Client: The site on this RusA family crossover junction endodeoxyribonuclease, from Acidaminococcus, mixes greasy side chains with amides, charges and exposed backbone. How can a minibinder cover the greasy parts without leaving polar groups unpaired?

The target sequence is MIEFCVFGKPSGKARPRFRLSGHAYNEKKTKTYEQQVGVEFIQAGGKLMPKGIPVGVEVTAYFQVPKSYTKRRKALCRENLELPLKTPDGDNILKIVCDALNGLAWKDDTQVAEMTVRKRYSKAEAFVRVRIWEVKP

The starting binder is GEDEDNIVIIEWKGETHVFNANDAEALEEFLDKVKEALAEDDTEEDRRAAKVILVLMTKPMYKRGQISKEEFERRMEEILQ

The two are predicted to dock like this:
């Protein structure tokens, strides 16, 4: 099993966004969320699952508790008694993570036999936790 | 898109490298340098950094049609075995 975290606000966006300064070109490259997932997977020592190996993936998105909430409501969020009901949608979070890991953690999407996505509040900063394992029947 | 939309920017070992995404020869030449460095790097941190560069450049090259699916799979297996 490999586990890694992608710090920052959970995202459902798949596409890089370039900003052009109409120039001799001095554009700062902005990593997409997909690229960030791939970076963290590699930095965690992630390895490619061979073709034919069934893979499980679990994605838990930890949202920031809004600062505007009452003290009582913040406590409920941090204890997971209130769950985040906001964008991005869980299926979009799962899709962007799986798209990022395709060709990296597994050769083919058909290898992914088990998928779980959860939305939770963080006790501190926002992040996404990813777990990947071989499914053993 | 415009020609400027095809810019690839890579930061590696404290330096910024800029490529035209359509210049497959320049991209491949740089990838060869990164692979050579990966084979010589002494620390796991440096090897992982080189692997990140190889992956970040290789997957988009496949999506742009600059390498075949078979070659992409072969490279990814080699990088991430």

Consultant: That depends on the size and chemistry of each side chain. Every structure and effect here is computed, with the predicted interface as the basis for judgment, and nothing is measured. Replacements always belong to the binder, and each variant is compared with the template, the best design so far.

Client: What about V52Q with E77N? V52, on the second helix, rests against target V39 and I42, while E77, on the third, pairs with target K107.

Consultant: The modelled interface deteriorates sharply, with no reliable placement of the binder. Putting an amide on a greasy patch and removing a salt bridge could both contribute.

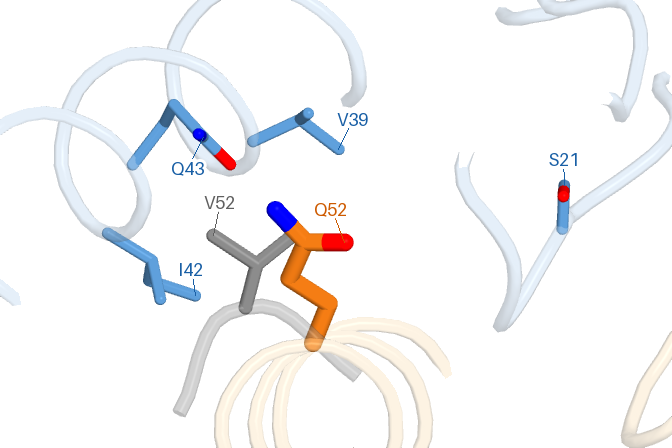
V52Q near target V39, I42 and Q43, with the old side chain gray, the new one orange and target residues blue. Throughout, dashed lines are the polar contacts of just the one model drawn; only those that persist from model to model count as bonds in the text.

Client: And L56D with E77A? L56, on the second helix, lies against target Q35, and E77 has its salt bridge.

Consultant: This is predicted to weaken binding, and the pose becomes uncertain. Aspartate may be costly to bury, and alanine cannot pair with lysine.

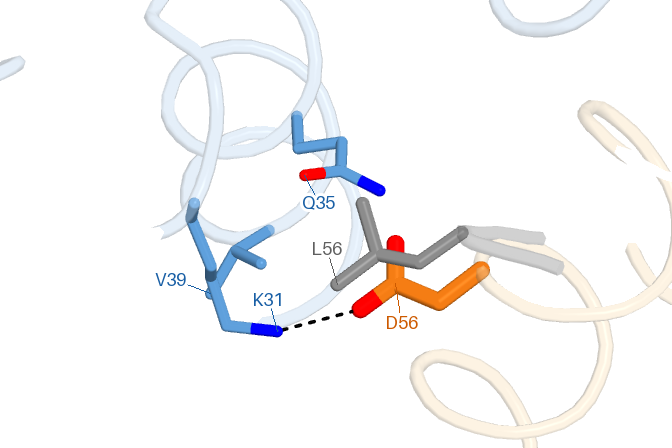
L56D beside target K31, Q35 and V39.

Client: Suppose L56F replaces that Q35 contact, together with A49V, where the alanine grazes target Q43?

Consultant: Predicted binding is essentially unchanged. V49 still grazes Q43, and F56 reaches target Q35 and V39, so a ring seems to fit. The binder shifts, gaining some contacts but losing K59's hydrogen bonds, perhaps an even trade.

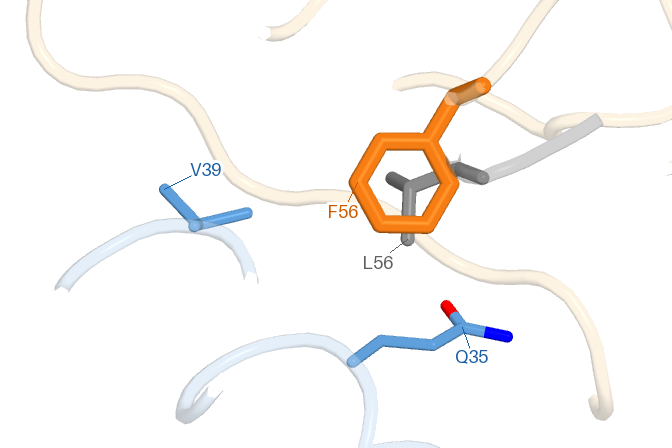
L56F with target Q35 and V39.

Client: How do E4S and K59I fare? Loop residue E4 touches target L20, and K59, on the second helix, hydrogen-bonds to the backbone of target D99 and N102.

Consultant: The modelled interface deteriorates, leaving no dependable pose. Isoleucine's side chain cannot donate hydrogen bonds, a plausible cost, though E4S may share responsibility.

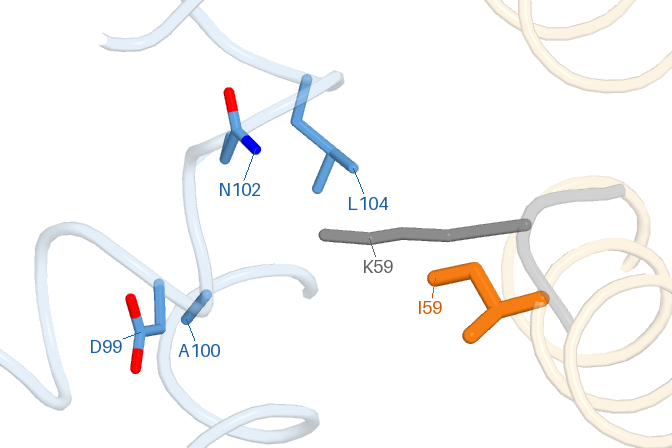
K59I near target D99, A100, N102 and L104.

Client: What of R48W with V52Y? R48, on the second helix, lies against target Q43 and hydrogen-bonds to its backbone. V52 covers V39 and I42.

Consultant: They are predicted to weaken binding greatly, and no convincing pose emerges. Two bulky rings a helical turn apart may crowd the target's helix.

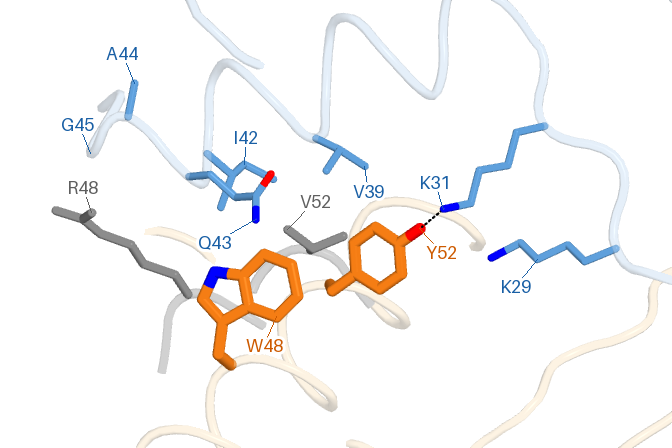
R48W and V52Y around target V39, I42 and Q43.

Client: Consider E4D, at the L20 contact, with L80Y. L80, on the third helix, touches target L104 and shares a backbone hydrogen bond with target L48.

Consultant: The modelled interface holds about level. D4 has no steady partner, while Y80 rests on both leucines and hydrogen-bonds to L104's backbone. The pose shifts and adds contacts around the first strand, possibly offsetting the losses.

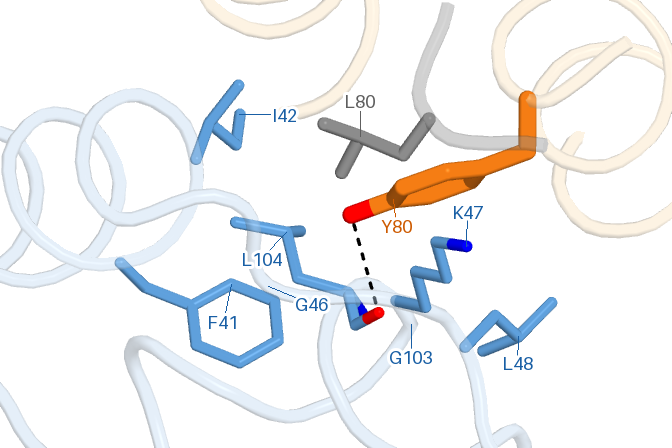
L80Y near target I42, L48 and L104.

Client: And I7K with K59R? I7, on the first strand, has no regular partner, and K59 bonds to the target's D99 and N102 backbone.

Consultant: The pair is predicted to strengthen binding and becomes the template. R59 keeps those bonds, adds one to target A100's backbone and touches L104, although binder F72 and M76 lose packing as the pose shifts. Arginine's broad hydrogen-bonding group probably suits these carbonyls. K7 finds no steady partner, but its share cannot be separated.

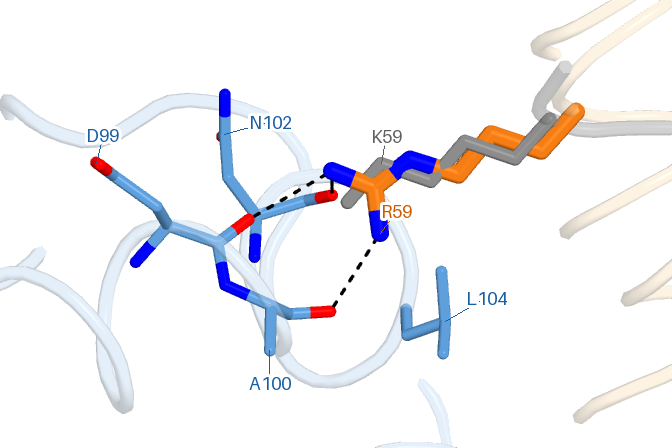
K59R with target D99, A100, N102 and L104.

Client: What happens with V8Y and M76A? Strand residue V8 has no stable target contact, and M76, on the third helix, now only brushes target L48 and G103.

Consultant: The modelled interface deteriorates severely, with no trustworthy pose. Those slight contacts don't explain it, though either replacement might disturb the binder's own packing.

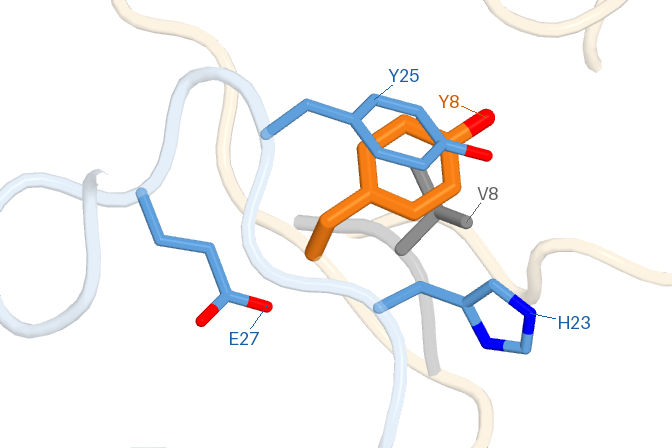
V8Y, laid onto the earlier design's pose, near target H23, Y25 and E27.

Client: E11, on the first strand, forms a salt bridge with target K28. What about E11D alongside M57F, at a second-helix position without a steady partner?

Consultant: Binding is predicted to weaken. In a shifted pose, D11 merely skims target A24 and Y25, and F57 gains nothing. The lost bridge may go uncompensated here.

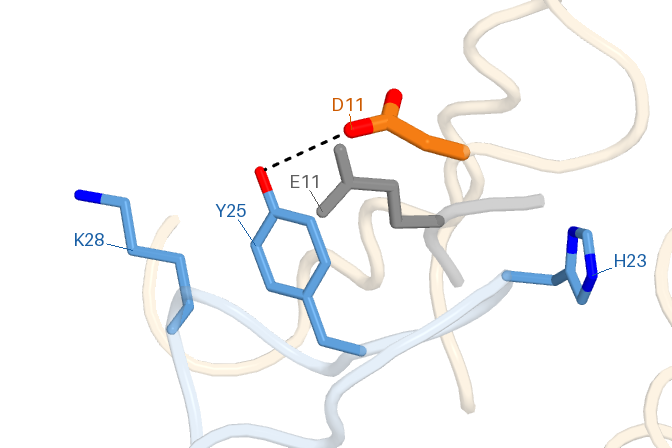
E11D near target H23, Y25 and K28.

Client: And E11D, again at that bridge, with A49D, where the alanine now lacks a regular contact?

Consultant: The modelled interface deteriorates here too. D11 lies against target K29 and D49 hydrogen-bonds to target Q43, apparently too little to replace the charge pair.

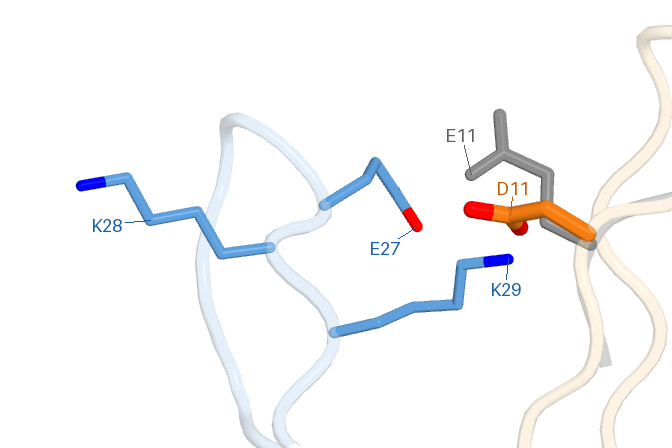
E11D beside target E27, K28 and K29.

Client: How about I9T and I53A? Strand residue I9 just brushes target E27, and I53, on the second helix, has no steady partner.

Consultant: Predicted binding hardly changes. Neither new residue holds a target contact, and R59 loses its N102 bond as the pose moves. Presumably neither isoleucine contributes much in this arrangement.

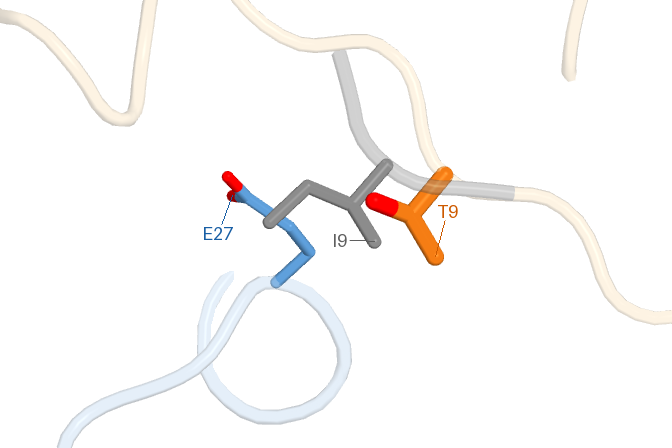
I9T near target E27.

Client: What about V52A with L80Q? V52 sits on target V39, I42 and Q43, while L80 meets target L104 and L48's backbone.

Consultant: A large weakening of binding is predicted, and the pose is unresolved. Both replacements reduce greasy surface, which probably leaves the target's hydrophobic patch poorly covered.

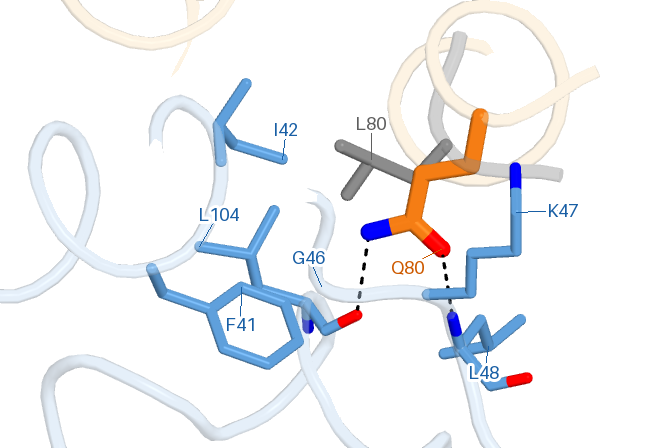
L80Q near target I42, L48 and L104.

Client: And R48L with R64K? R48 holds target Q43, and R64, on the same helix, has no consistent contact.

Consultant: The modelled interface deteriorates greatly, with no credible placement. Leucine cannot reproduce arginine's hydrogen bond, making it the likelier cause, although it isn't isolated.

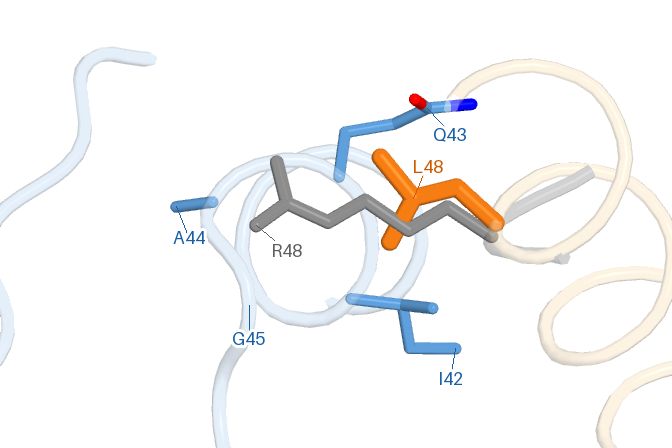
R48L, laid onto the earlier design's pose, near target Q43, A44 and G45.

Client: Consider E4D with R59Y. E4 now has no steady partner, while R59 touches target L104 and bonds to the D99, A100 and N102 backbone.

Consultant: They are predicted to weaken binding drastically, leaving the pose in doubt. E4D was tolerated in an earlier pairing, so suspicion falls on tyrosine, which lacks arginine's charge and multiple donors.

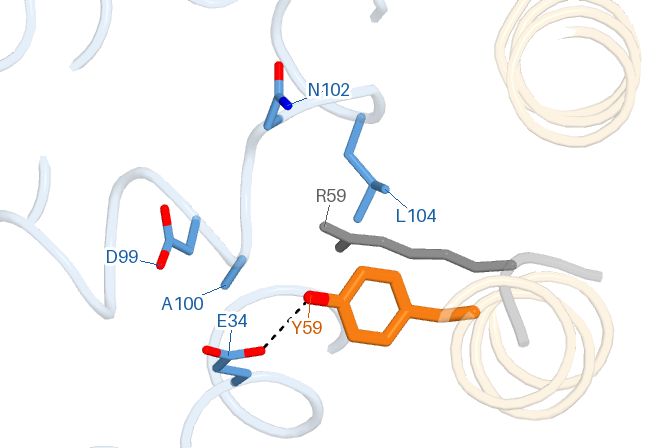
R59Y near target D99, A100, N102 and L104.

Client: What of K7Y, at a position without a regular partner, and V52M, at the contact with target V39, I42 and Q43?

Consultant: The modelled interface deteriorates steeply, and no pose is dependable. Methionine is greasy too, so valine's compact shape may matter, though K7Y could also be responsible.

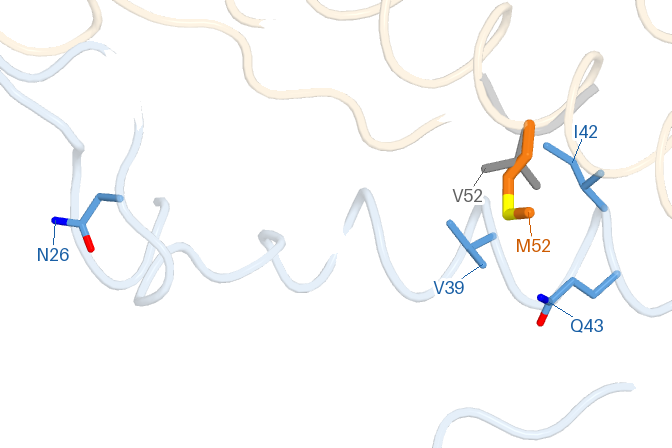
V52M beside target V39, I42 and Q43.

Client: And I10M with E11D? Strand residue I10 has no steady target contact, and E11 pairs with target K28.

Consultant: Together they are predicted to strengthen binding greatly, making this the template. The binder shifts, with M10 settling on target V39 and Q43 and D11 grazing Q43. Binder V8 packs against target Q35 and Q36, and I9's backbone hydrogen-bonds to Q36, though L80 loses its backbone bond and R59 its L104 contact. Since E11D fared poorly in other pairings, flexible methionine probably helps seat the strand, but I10M is never seen alone.

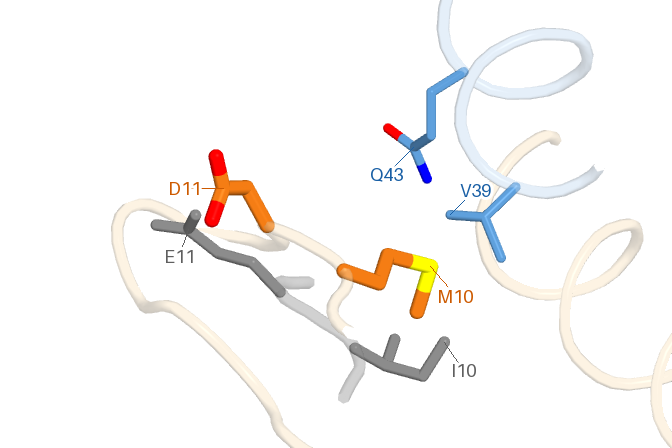
I10M and E11D with target V39 and Q43, the old binder laid onto the new pose.

Client: How do I53V and P60F compare? I53 has no steady partner, and P60, on the second helix, brushes target Q35.

Consultant: The modelled interface deteriorates substantially. V53 reaches target P16 and F60 meets target F18 and L20, but the pose changes and V8 and I9 lose their hold on Q35 and Q36. The new greasy contacts seem a poor exchange.

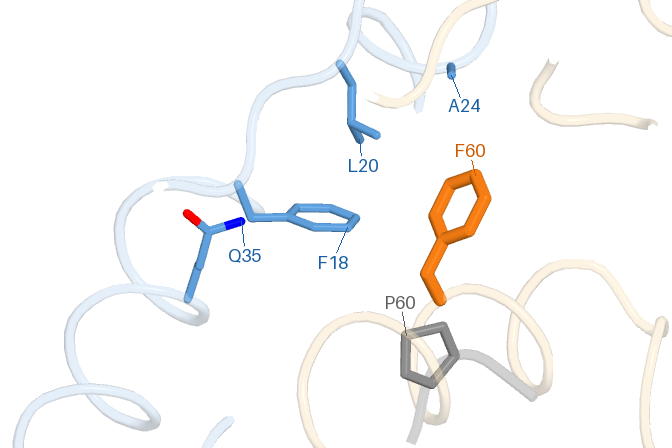
P60F near target F18, L20, A24 and Q35.

Client: What about N6F with A49Q? Loop residue N6 lies against target K28, and A49 skims target Q43.

Consultant: Binding is predicted to weaken considerably. Neither new side chain finds a steady partner, and the shifted binder loses the same strand contacts. That loss probably outweighs R59's added packing on target A100 and L104.

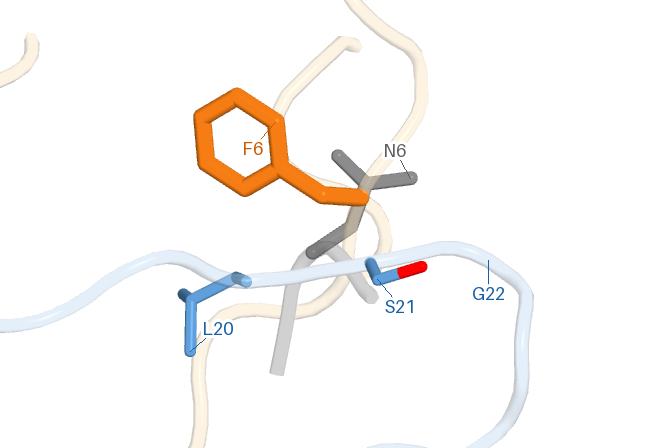
N6F near target L20, S21 and G22, the old binder laid onto the new pose.

Client: And V52A with P60F, where V52 covers target V39 and I42 and P60 brushes Q35?

Consultant: The modelled interface deteriorates heavily, with no reliable pose. Alanine probably leaves a gap, but both replacements also appear in other poor variants, so the cause is uncertain.

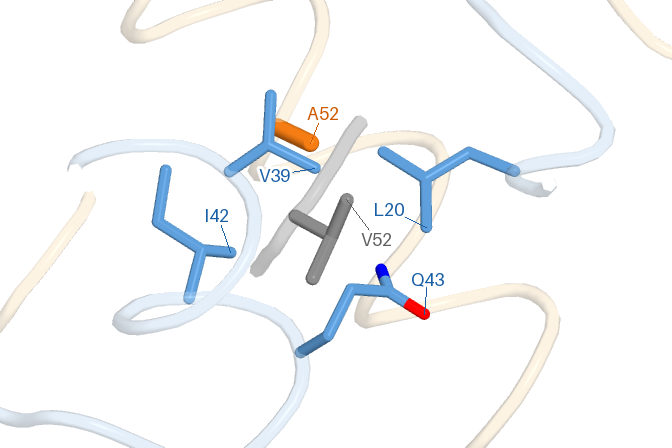
V52A near target V39, I42 and Q43.

Client: Which design comes out best overall?

Consultant: The one carrying I7K, I10M, E11D and K59R. Its interface is confidently modelled, and it is predicted to bind far more strongly than the start.

Its sequence is GEDEDNKVIMDWKGETHVFNANDAEALEEFLDKVKEALAEDDTEEDRRAAKVILVLMTRPMYKRGQISKEEFERRMEEILQ

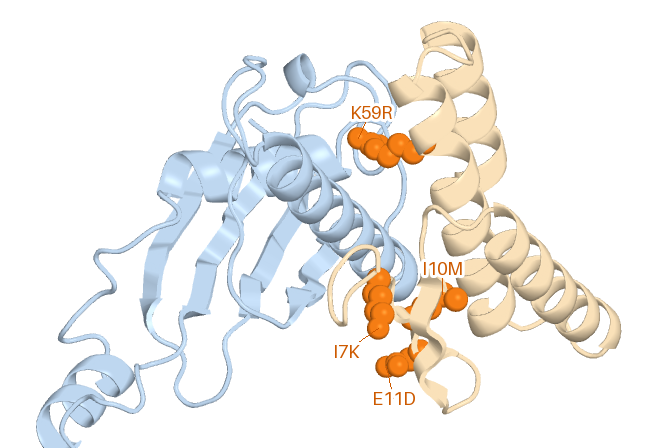
The whole final complex, with the target pale blue, the binder pale orange and side chains that differ from the start as orange spheres.

Client: So what does this target want from a binder?

Consultant: The predictions favor hydrophobic cover for target V39, I42, L48 and L104, supplied by compact valines at binder positions 52 and 55 and larger greasy side chains at 10, 76 and 80. They favor a strand lying along target Q35 and Q36, through V8 and I9's backbone, with L56 also against Q35. Around the edges, they favor arginines at 48 and 59 donating to target backbone, and an acid at 77 facing target K107.

Rings at 56 and 80 appear tolerated. Although all the replacements come in pairs, the predictions argue against changing V52, replacing either arginine with a greasy or aromatic residue, putting aspartate at 56 or glutamine at 80, or adding bulk that draws the strand off the target's helix.